# Mutating a Minibinder Against a Putative Plant Gamma-Glutamylcyclotransferase

The target was a putative gamma-glutamylcyclotransferase from seed plants, or possibly one domain of it: MTSANPVTVSLNNNNNVFVYGSLLADDVVRVLLHRVPQNSPATLHGYHRFSIKGRVYPAILPIESKKVTGRVLLGITAPELDILDKFEDYEYEKKLVNVSLLDTSENLQAYTYVWVNSEDPDLYGEWDFEAWKESKMKDFLNMTMGFVEEQEQPESKPRVATYESYYNQNDGNNLSS

The starting design was a 68-residue minibinder: QLSSEEERDQFLADMREVRKIAEESKSVEEAREKLEKFKNEVPEDRHETIEIFVEYYIEKLKERLAAQ

Structure prediction before any mutation:
């Protein structure tokens, strides 16, 4: 059980985030955070990375004796963490976990995004990053750009330019990892 | 080397320039010509990111022109 749930999240500007899906692609991180943070390959033990029917991105859940290899993004600021929270939205819960750095076997605490519905019948198999990169990444980047543009539009502007905002509504339904 | 804030500022500036060029263009051909010129005028290490912006805003331009 982690003690770093959303209620206790501080305004710390130096966070570690373990990622295992679309954020393994530098281009996705660059579009989302506007930079590529320092990062290191890492393993999360006791979890399995599933494919999800009807989605191109994966989910993880606790599964004893399984592991997930991904990477830790280092030095994530509080504003950047807020962006990641909004990007993962309601389908994932942020949890504090321990990961093992692949190069050093050193342990490191990091946030990660765990699937909320632990009994989801749509989860299956094992998600394959290289297959995703080959066939899904370009469309995913395009949808991520839509998310970024939506975050750029101030809420107060609808009163002044309502119909312009209205006709330019982005398809933001790609707002998950 | 740029700081992370400077990297974000440069990212947004490039995104806005690509958007501006696409929005001002009267055709996809015109936009691609101008966007290629813009890309070639910036350092190579920004080209991959700019290409992502170009693909996105060209698609938006196609949608706009088709709706006319």
């Amino acid at each position: 059980m982690t003690s770093a749930n959303p209620v206790t999240v501080s305004l710390n500007n130096n966070n570690n985030v373990f990622v295992y899906g679309s954020l393994l692609a530098d281009d996705v991180v660059r579009v989302l955070l506007h930079r590529v943070p320092q990062n290191s390959p890492a393993t999360l033990h006791g979890y399995h990375r599933f494919s999800i029917k009807g989605r191109v991105y994966p989910a993880i859940l606790p599964i004893e004796s399984k592991k997930v290899t991904g990477r830790v993004l280092l030095g994530i600021t509080a504003p950047e963490l807020d962006i990641l929270d909004k990007f993962e939205d309601y389908e994932y819960e942020k949890k504090l976990v321990n990961v093992s750095l692949l190069d050093t076997s050193e342990n490191l605490q990091a946030y990660t995004y765990v699937w909320v519905n632990s009994e989801d019948p749509d989860l299956y198999g094992e998600w394959d990053f290289e297959a995703w990169k080959e066939s899904k990444m370009k469309d995913f980047l395009n949808m991520t750009m839509g998310f970024v543009e939506e975050q750029e539009q101030p809420e107060s502007k609808p009163r002044v330019a309502t119909y312009e905002s209205y006709y330019n509504q982005n398809d933001g339904n790609n707002l998950s990892s | 080397q740029l700081s992370s804030e400077e990297e974000r500022d440069q990212f947004l500036a490039d995104m806005r320039e690509v958007r501006k060029i696409a929005e001002e263009s009267k055709s996809v051909e015109e936009a691609r010509e101008k966007l290629e010129k813009f890309k070639n005028e910036v350092p190579e290490d920004r080209h991959e990111t700019i290409e992502i912006f170009v693909e996105y805003y060209i698609e938006k331009l196609k949608e706009r022109l088709a709706a006319q």

The site spanned two stretches of the target. One held Asp27, Arg30 and Val31 on a helix, followed by His34 and Arg35 in a loop. The other was helical, presenting the nonpolar Leu141 and Met145 beside the acidic Glu149 and Glu152. The binder faced them with its first and third helices.

No assay was performed, and all structures and effects on binding were model predictions. Each step mutated the best design so far, the incumbent, and was compared with it.

## 1. Arginine 8 to tyrosine and tyrosine 56 to lysine

The binder's Arg8, in helix 1, rested against target His34. Its Tyr56, in helix 3, lay across target Asn142, Met145 and Gly146 and hydrogen-bonded to Glu149. With both mutated, predicted affinity fell far below the incumbent's. The variant could not be placed reliably. Losing the broad aromatic contact was a plausible cause, but neither mutation was tested alone.

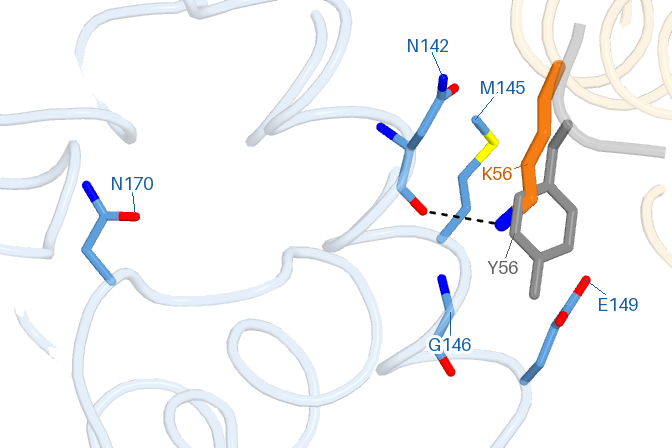
Tyrosine 56 to lysine, with the old side chain gray, the new one orange, and target residues including Met145 and Glu149 blue. In every panel, a dashed line is a polar contact in that particular model; a bond that most other predictions lack is treated as absent in the text.

## 2. Tyrosine 57 to leucine

Binder Tyr57, in helix 3, touched target Glu149 and hydrogen-bonded to it. In the leucine variant, the modelled interaction was weakened. No dependable pose emerged, but leucine has no hydroxyl to offer a carboxylate, which probably contributed.

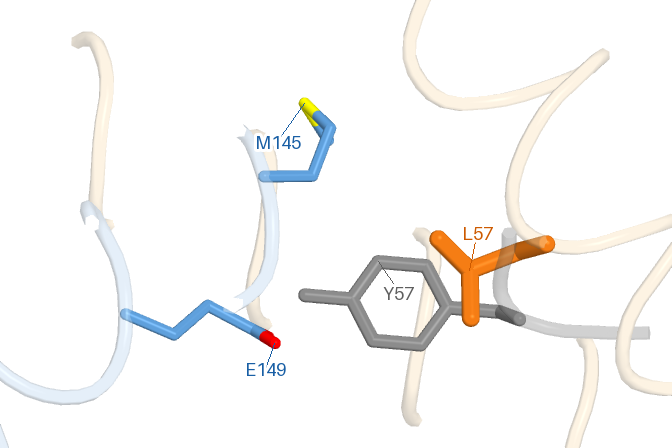
Tyrosine 57 to leucine, beside target Met145 and Glu149.

## 3. Methionine 15 to valine

Met15, in the binder's first helix, lay against target Met145. When valine was introduced, the predicted complex was much weaker. Its geometry was uncertain. Valine is short, branched and less suited to helices, and may have failed to reach the target's methionine.

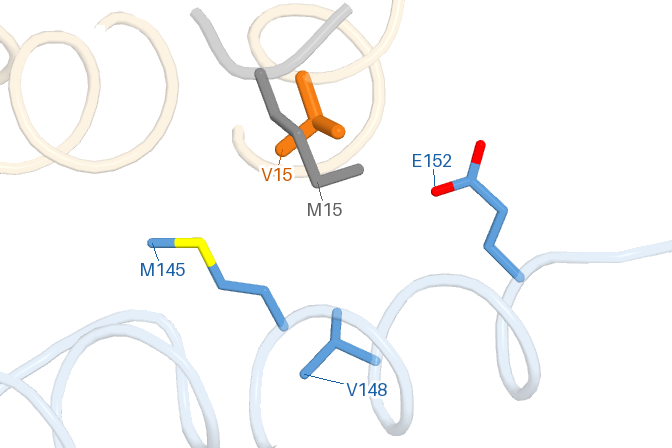
Methionine 15 to valine, with target Met145, Val148 and Glu152.

## 4. Tyrosine 57 to isoleucine

Isoleucine replaced the binder's Tyr57, a hydrogen-bond partner of target Glu149. For this mutation, computed binding got worse, and the binder's placement was unresolved. The agreement with leucine suggested that aliphatic bulk could not stand in for the ring and its hydroxyl.

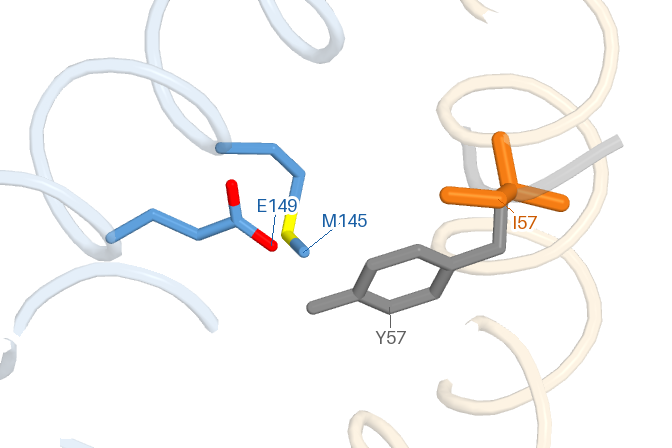
Tyrosine 57 to isoleucine, near target Met145 and Glu149.

## 5. Arginine 8 to histidine and tyrosine 56 to methionine

These mutations removed binder Arg8 from target His34, and binder Tyr56 from the target surface between Asn142 and Glu149. Relative to the incumbent, predicted affinity was greatly lowered, with no trustworthy pose to inspect. Methionine could not reproduce tyrosine's hydrogen bond, although the histidine might also have been responsible.

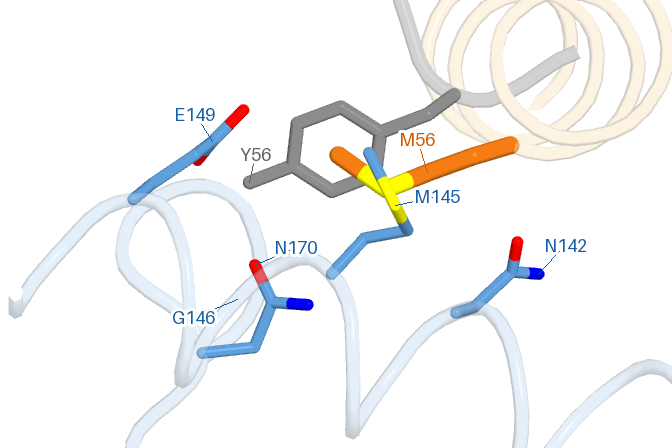
Tyrosine 56 to methionine, with target residues including Asn142, Met145 and Glu149.

## 6. Arginine 8 to tyrosine and tyrosine 57 to serine

The binder's Arg8 and Tyr57 met target His34 and Glu149, respectively. In the double variant, the predicted interaction was weakened, so the starting design remained the incumbent. New contacts could not be assigned. Serine's hydroxyl may have fallen short of Glu149, but its effect was inseparable from that of the other mutation.

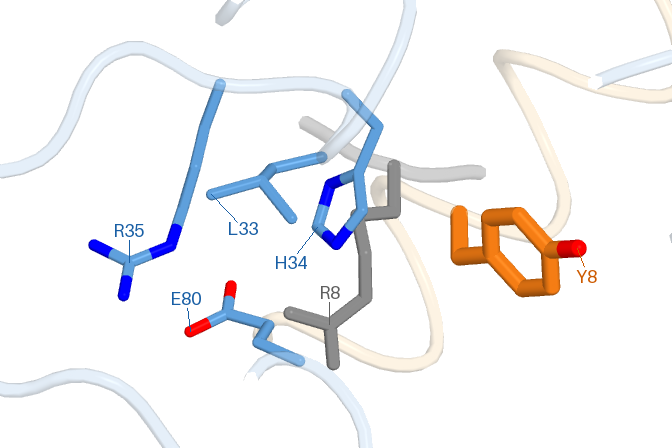
Arginine 8 to tyrosine, among target Leu33, His34, Arg35 and Glu80.

## 7. Arginine 8 to serine

Binder Arg8, which leaned on target His34, was now mutated alone. When serine was introduced, the modelled complex was much tighter, and this variant became the incumbent.

In a shifted pose, Ser8 hydrogen-bonded to target Arg30. Binder Glu7 gained a salt bridge to the same arginine, while Phe11 reached target Asp27 and Ile52 reached target Lys138. Binder Glu48 no longer sat close to the like-charged Asp27. In exchange, Phe11 left target His34, and binder Arg19 lost its salt bridge to target Glu149. A small, neutral side chain probably fitted this basic region better than a long, positive one.

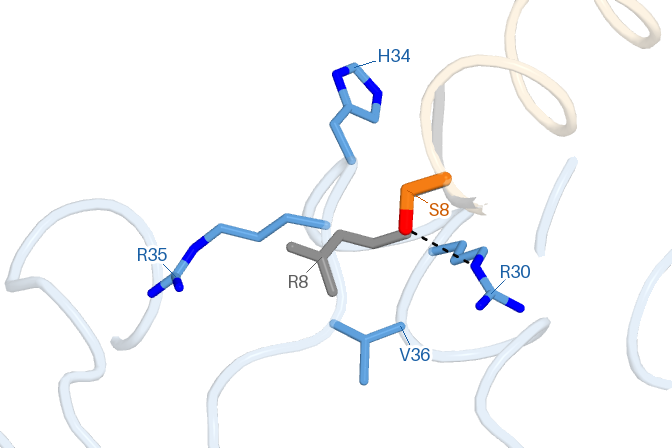
Arginine 8 to serine, with the old binder laid onto the new pose near target Arg30, His34 and Arg35.

## 8. Leucine 12 to tryptophan

In the new incumbent, Leu12 of helix 1 contacted target His34. With tryptophan there, predicted binding got much worse. The indole touched target Val31 and His34 and hydrogen-bonded to the backbone of Arg30. These added contacts did not explain the loss, although the large ring may have been difficult to accommodate.

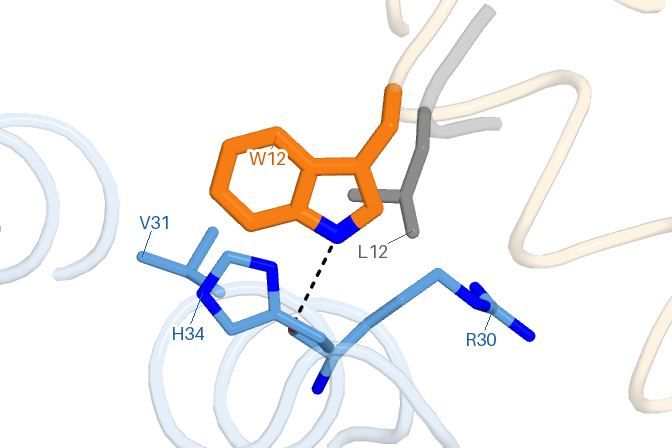
Leucine 12 to tryptophan, beside target Arg30, Val31 and His34.

## 9. Leucine 12 to threonine and tyrosine 56 to leucine

Binder Leu12 adjoined target His34, while Tyr56 still covered the target helix around Met145 and bonded to Glu149. Mutating both sharply lowered the expected affinity and left the binding mode undetermined. Every variant lacking Tyr56 had fared badly, which implicated that residue, though each also carried a second mutation.

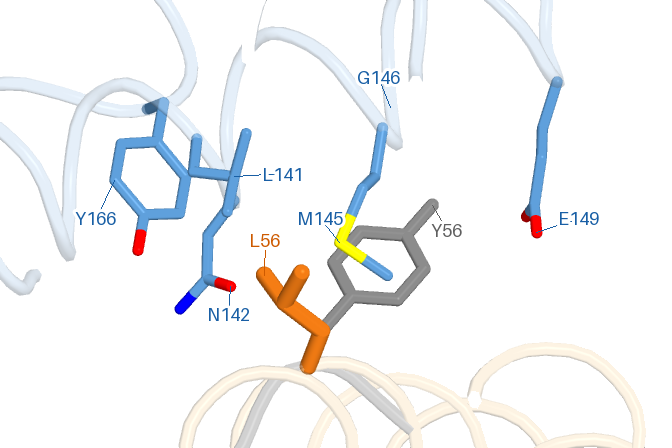
Tyrosine 56 to leucine, with the variant laid onto the earlier pose near target Asn142, Met145 and Glu149.

## 10. Isoleucine 52 to methionine

Ile52, in the binder's third helix, sat against target Lys138 and Leu141. In the methionine variant, the computed interaction was greatly weakened. Met52 kept only the Leu141 contact, suggesting that a flexible, unbranched chain filled this space less well than a compact, branched one.

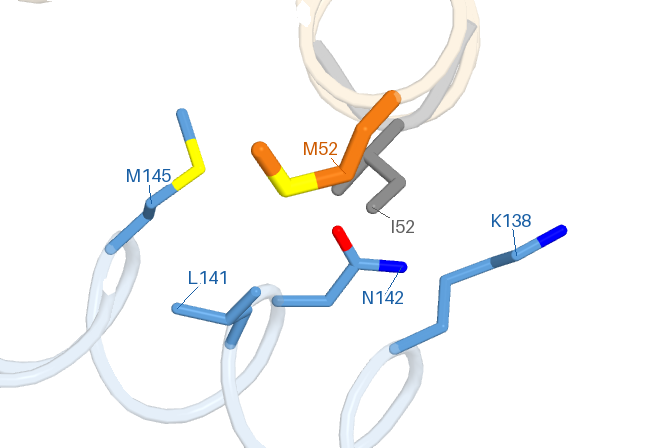
Isoleucine 52 to methionine, with target Lys138, Leu141, Asn142 and Met145.

## 11. Glutamate 7 to phenylalanine

Binder Glu7, in helix 1, formed a salt bridge with target Arg30. When phenylalanine was introduced, the predicted complex was weaker. The ring settled on target Arg35 and the pose shifted, moving binder Ser8 from target Arg30 to His34, and Phe11 from target Asp27 to His34. The new contacts apparently did not repay those lost.

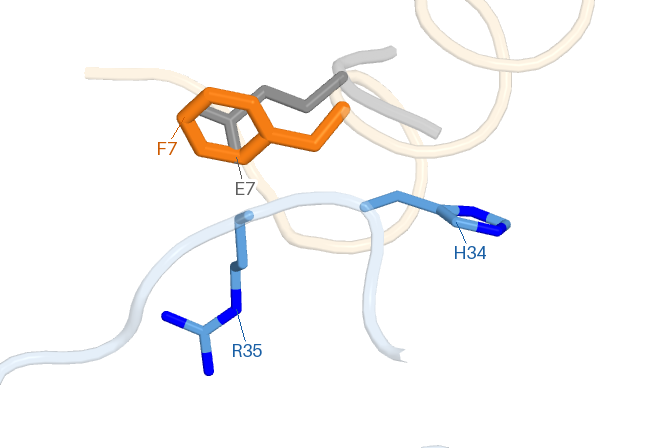
Glutamate 7 to phenylalanine, with the old binder laid onto the new pose beside target His34 and Arg35.

## 12. Arginine 19 to leucine

Further along helix 1, binder Arg19 only grazed target Glu149. With leucine in its place, modelled binding got worse. Leu19 made no persistent contact with the target. The arginine's charge may have attracted this acidic patch even without a close salt bridge.

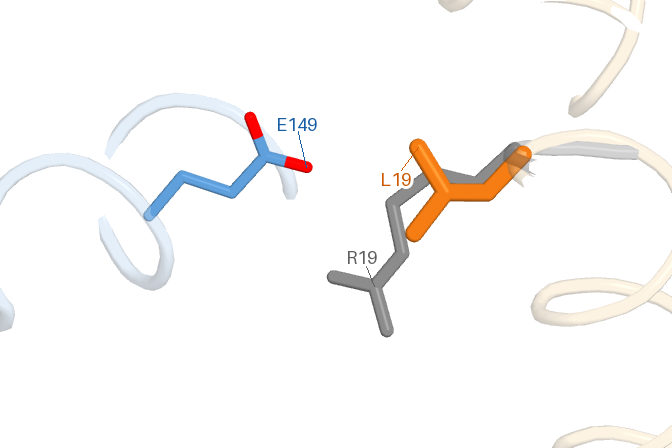
Arginine 19 to leucine, shown with target Glu149.

## 13. Glutamate 48 to lysine

Glu48, in the binder's third helix, had no stable partner on the target. Lysine neither raised nor lowered predicted affinity appreciably and was not retained. Lys48 formed a salt bridge with target Asp27, but the pose shifted, and binder Glu7 and Ser8 released target Arg30, with Ser8 moving to His34. One salt bridge seemed to have been traded for another.

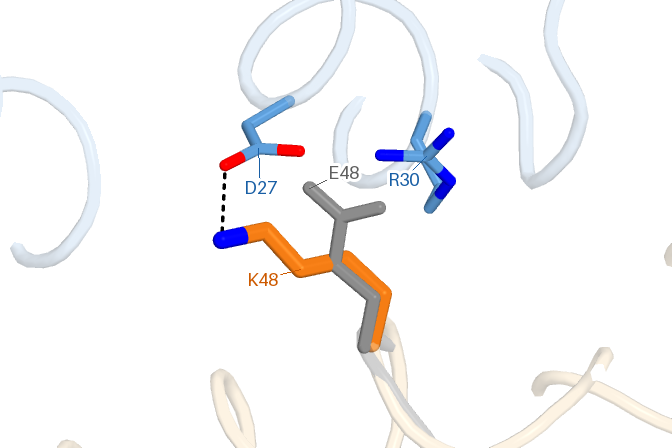
Glutamate 48 to lysine, with the old binder laid onto the new pose near target Asp27 and Arg30.

## 14. Phenylalanine 11 to glutamate

Binder Phe11, in helix 1, nestled against target Asp27, Arg30 and Val31. In the glutamate variant, the predicted interaction was severely weakened, and no reliable arrangement was found. The mutation probably both removed nonpolar cover from Val31 and brought a repelling charge toward Asp27.

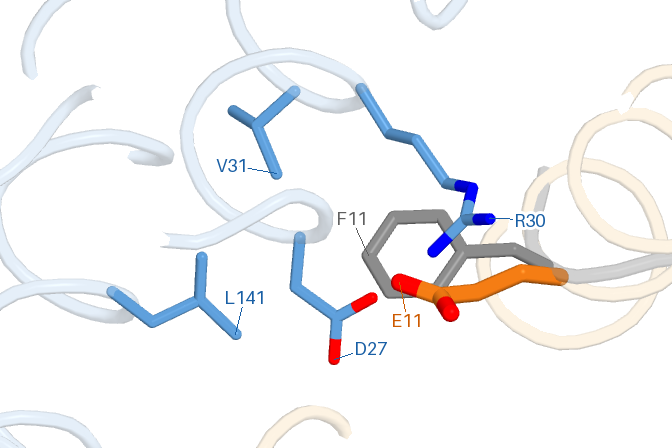
Phenylalanine 11 to glutamate, with the variant laid onto the earlier pose by target Asp27, Arg30 and Val31.

## 15. Isoleucine 52 to valine

This mutation shortened binder Ile52, the neighbor of target Lys138 and Leu141, by one carbon. With valine introduced, the modelled complex was about as tight as before, and the incumbent stood. Val52 kept both contacts. Set against methionine, this suggested that branching near the backbone mattered more than length.

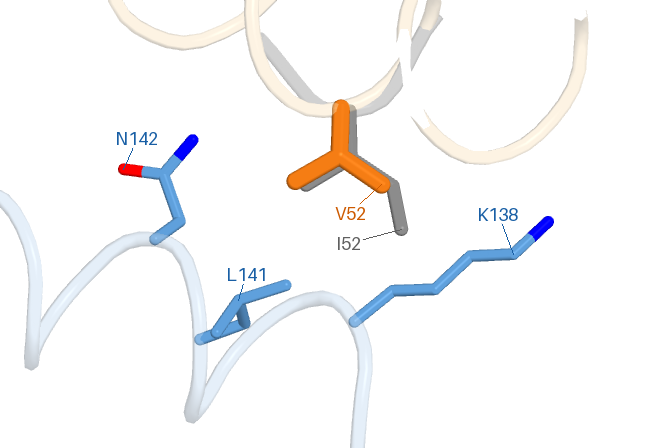
Isoleucine 52 to valine, beside target Lys138, Leu141 and Asn142.

## 16. Serine 8 to arginine and glutamate 55 to alanine

Binder Ser8 hydrogen-bonded to target Arg30, while Glu55, in helix 3, lay near the like-charged target Asp139. For this pair of mutations, predicted binding got much worse. Arg8 returned to target His34, Ala55 made no lasting contact, and binder Glu48 again approached target Asp27. Because this largely reversed step 7, arginine was the likelier cause, and any benefit from alanine remained unknown.

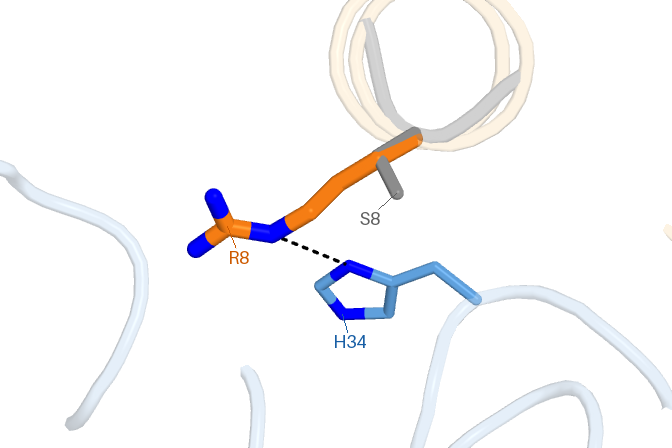
Serine 8 to arginine, with the old binder laid onto the new pose at target His34.

## 17. Serine 4 to proline and glutamate 48 to arginine

Binder Ser4, early in helix 1, only brushed target Arg30 and Val36, and Glu48 lacked a consistent contact. Together, the mutations raised predicted affinity, and the variant became the incumbent.

Pro4 rested on target Arg35 and Thr77. Arg48 formed a salt bridge with target Asp27 and lay along Arg30 despite their shared charge. As the pose shifted, binder Glu7 and Ser8 left Arg30 for target Arg35 and His34, respectively. Proline may have steadied the helix start while arginine complemented Asp27, but neither was tested alone.

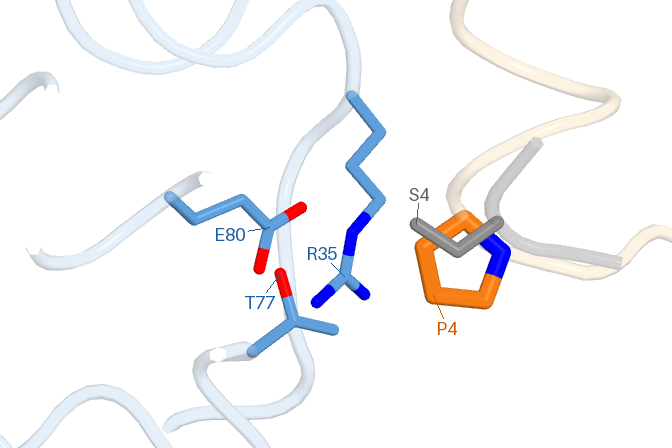
Serine 4 to proline, with the old binder laid onto the new pose near target Arg35, Thr77 and Glu80.

## 18. Glutamate 7 to alanine and methionine 15 to leucine

Binder Glu7 now touched target Arg35, and Met15 met target Met145 and Glu152. In the double variant, the computed interaction was essentially preserved, and the incumbent was kept. Ala7 still reached Arg35, whereas Leu15 only skimmed target Met145, Val148 and Glu152. A new contact between binder Phe11 and Val148 may have compensated.

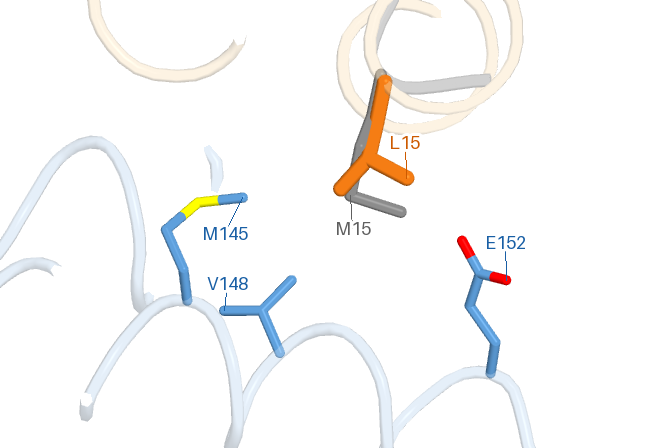
Methionine 15 to leucine, with target Met145, Val148 and Glu152.

## The final design and what the predictions favored

The best design came from step 17 and was predicted to bind far better than the start. It carried serine 4 to proline, arginine 8 to serine and glutamate 48 to arginine.

Its sequence was: QLSPEEESDQFLADMREVRKIAEESKSVEEAREKLEKFKNEVPEDRHRTIEIFVEYYIEKLKERLAAQ

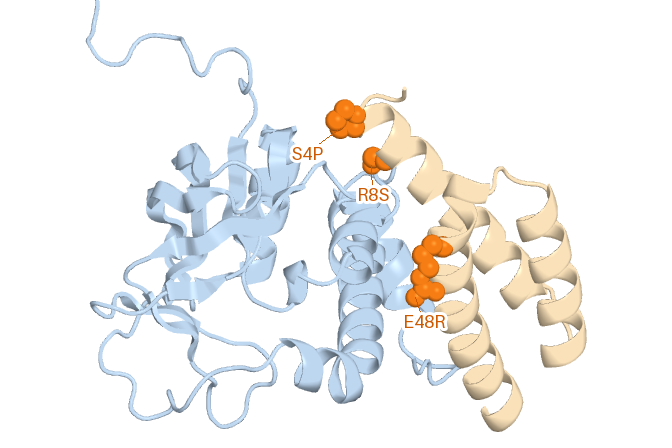
The whole final complex, with the target pale blue, the binder pale orange and side chains that differ from the start as orange spheres.

The predictions favored a nonpolar center over target Val31, Leu141 and Met145. In the binder this meant phenylalanine at 11, isoleucine or valine at 52, and methionine at 15, where leucine was tolerated alongside Ala7. Binder Phe53 also touched Met145 but was never varied. Tyrosines were preferred at 56 and 57, both hydrogen-bonding to target Glu149, although the evidence for 56 came only from paired mutations.

Around this center, the predictions favored a small polar serine at binder position 8, the largest gain, and Pro4 together with Arg48. Positive side chains suited the target's acids, with binder Arg48 meeting Asp27, Arg16 meeting Glu152, and Arg19 meeting both Glu149 and Glu152. The choices to avoid, by the same predictions, were phenylalanine at 7, arginine at 8, glutamate at 11, tryptophan at 12, valine at 15, leucine at 19, methionine at 52, and the loss of either interface tyrosine.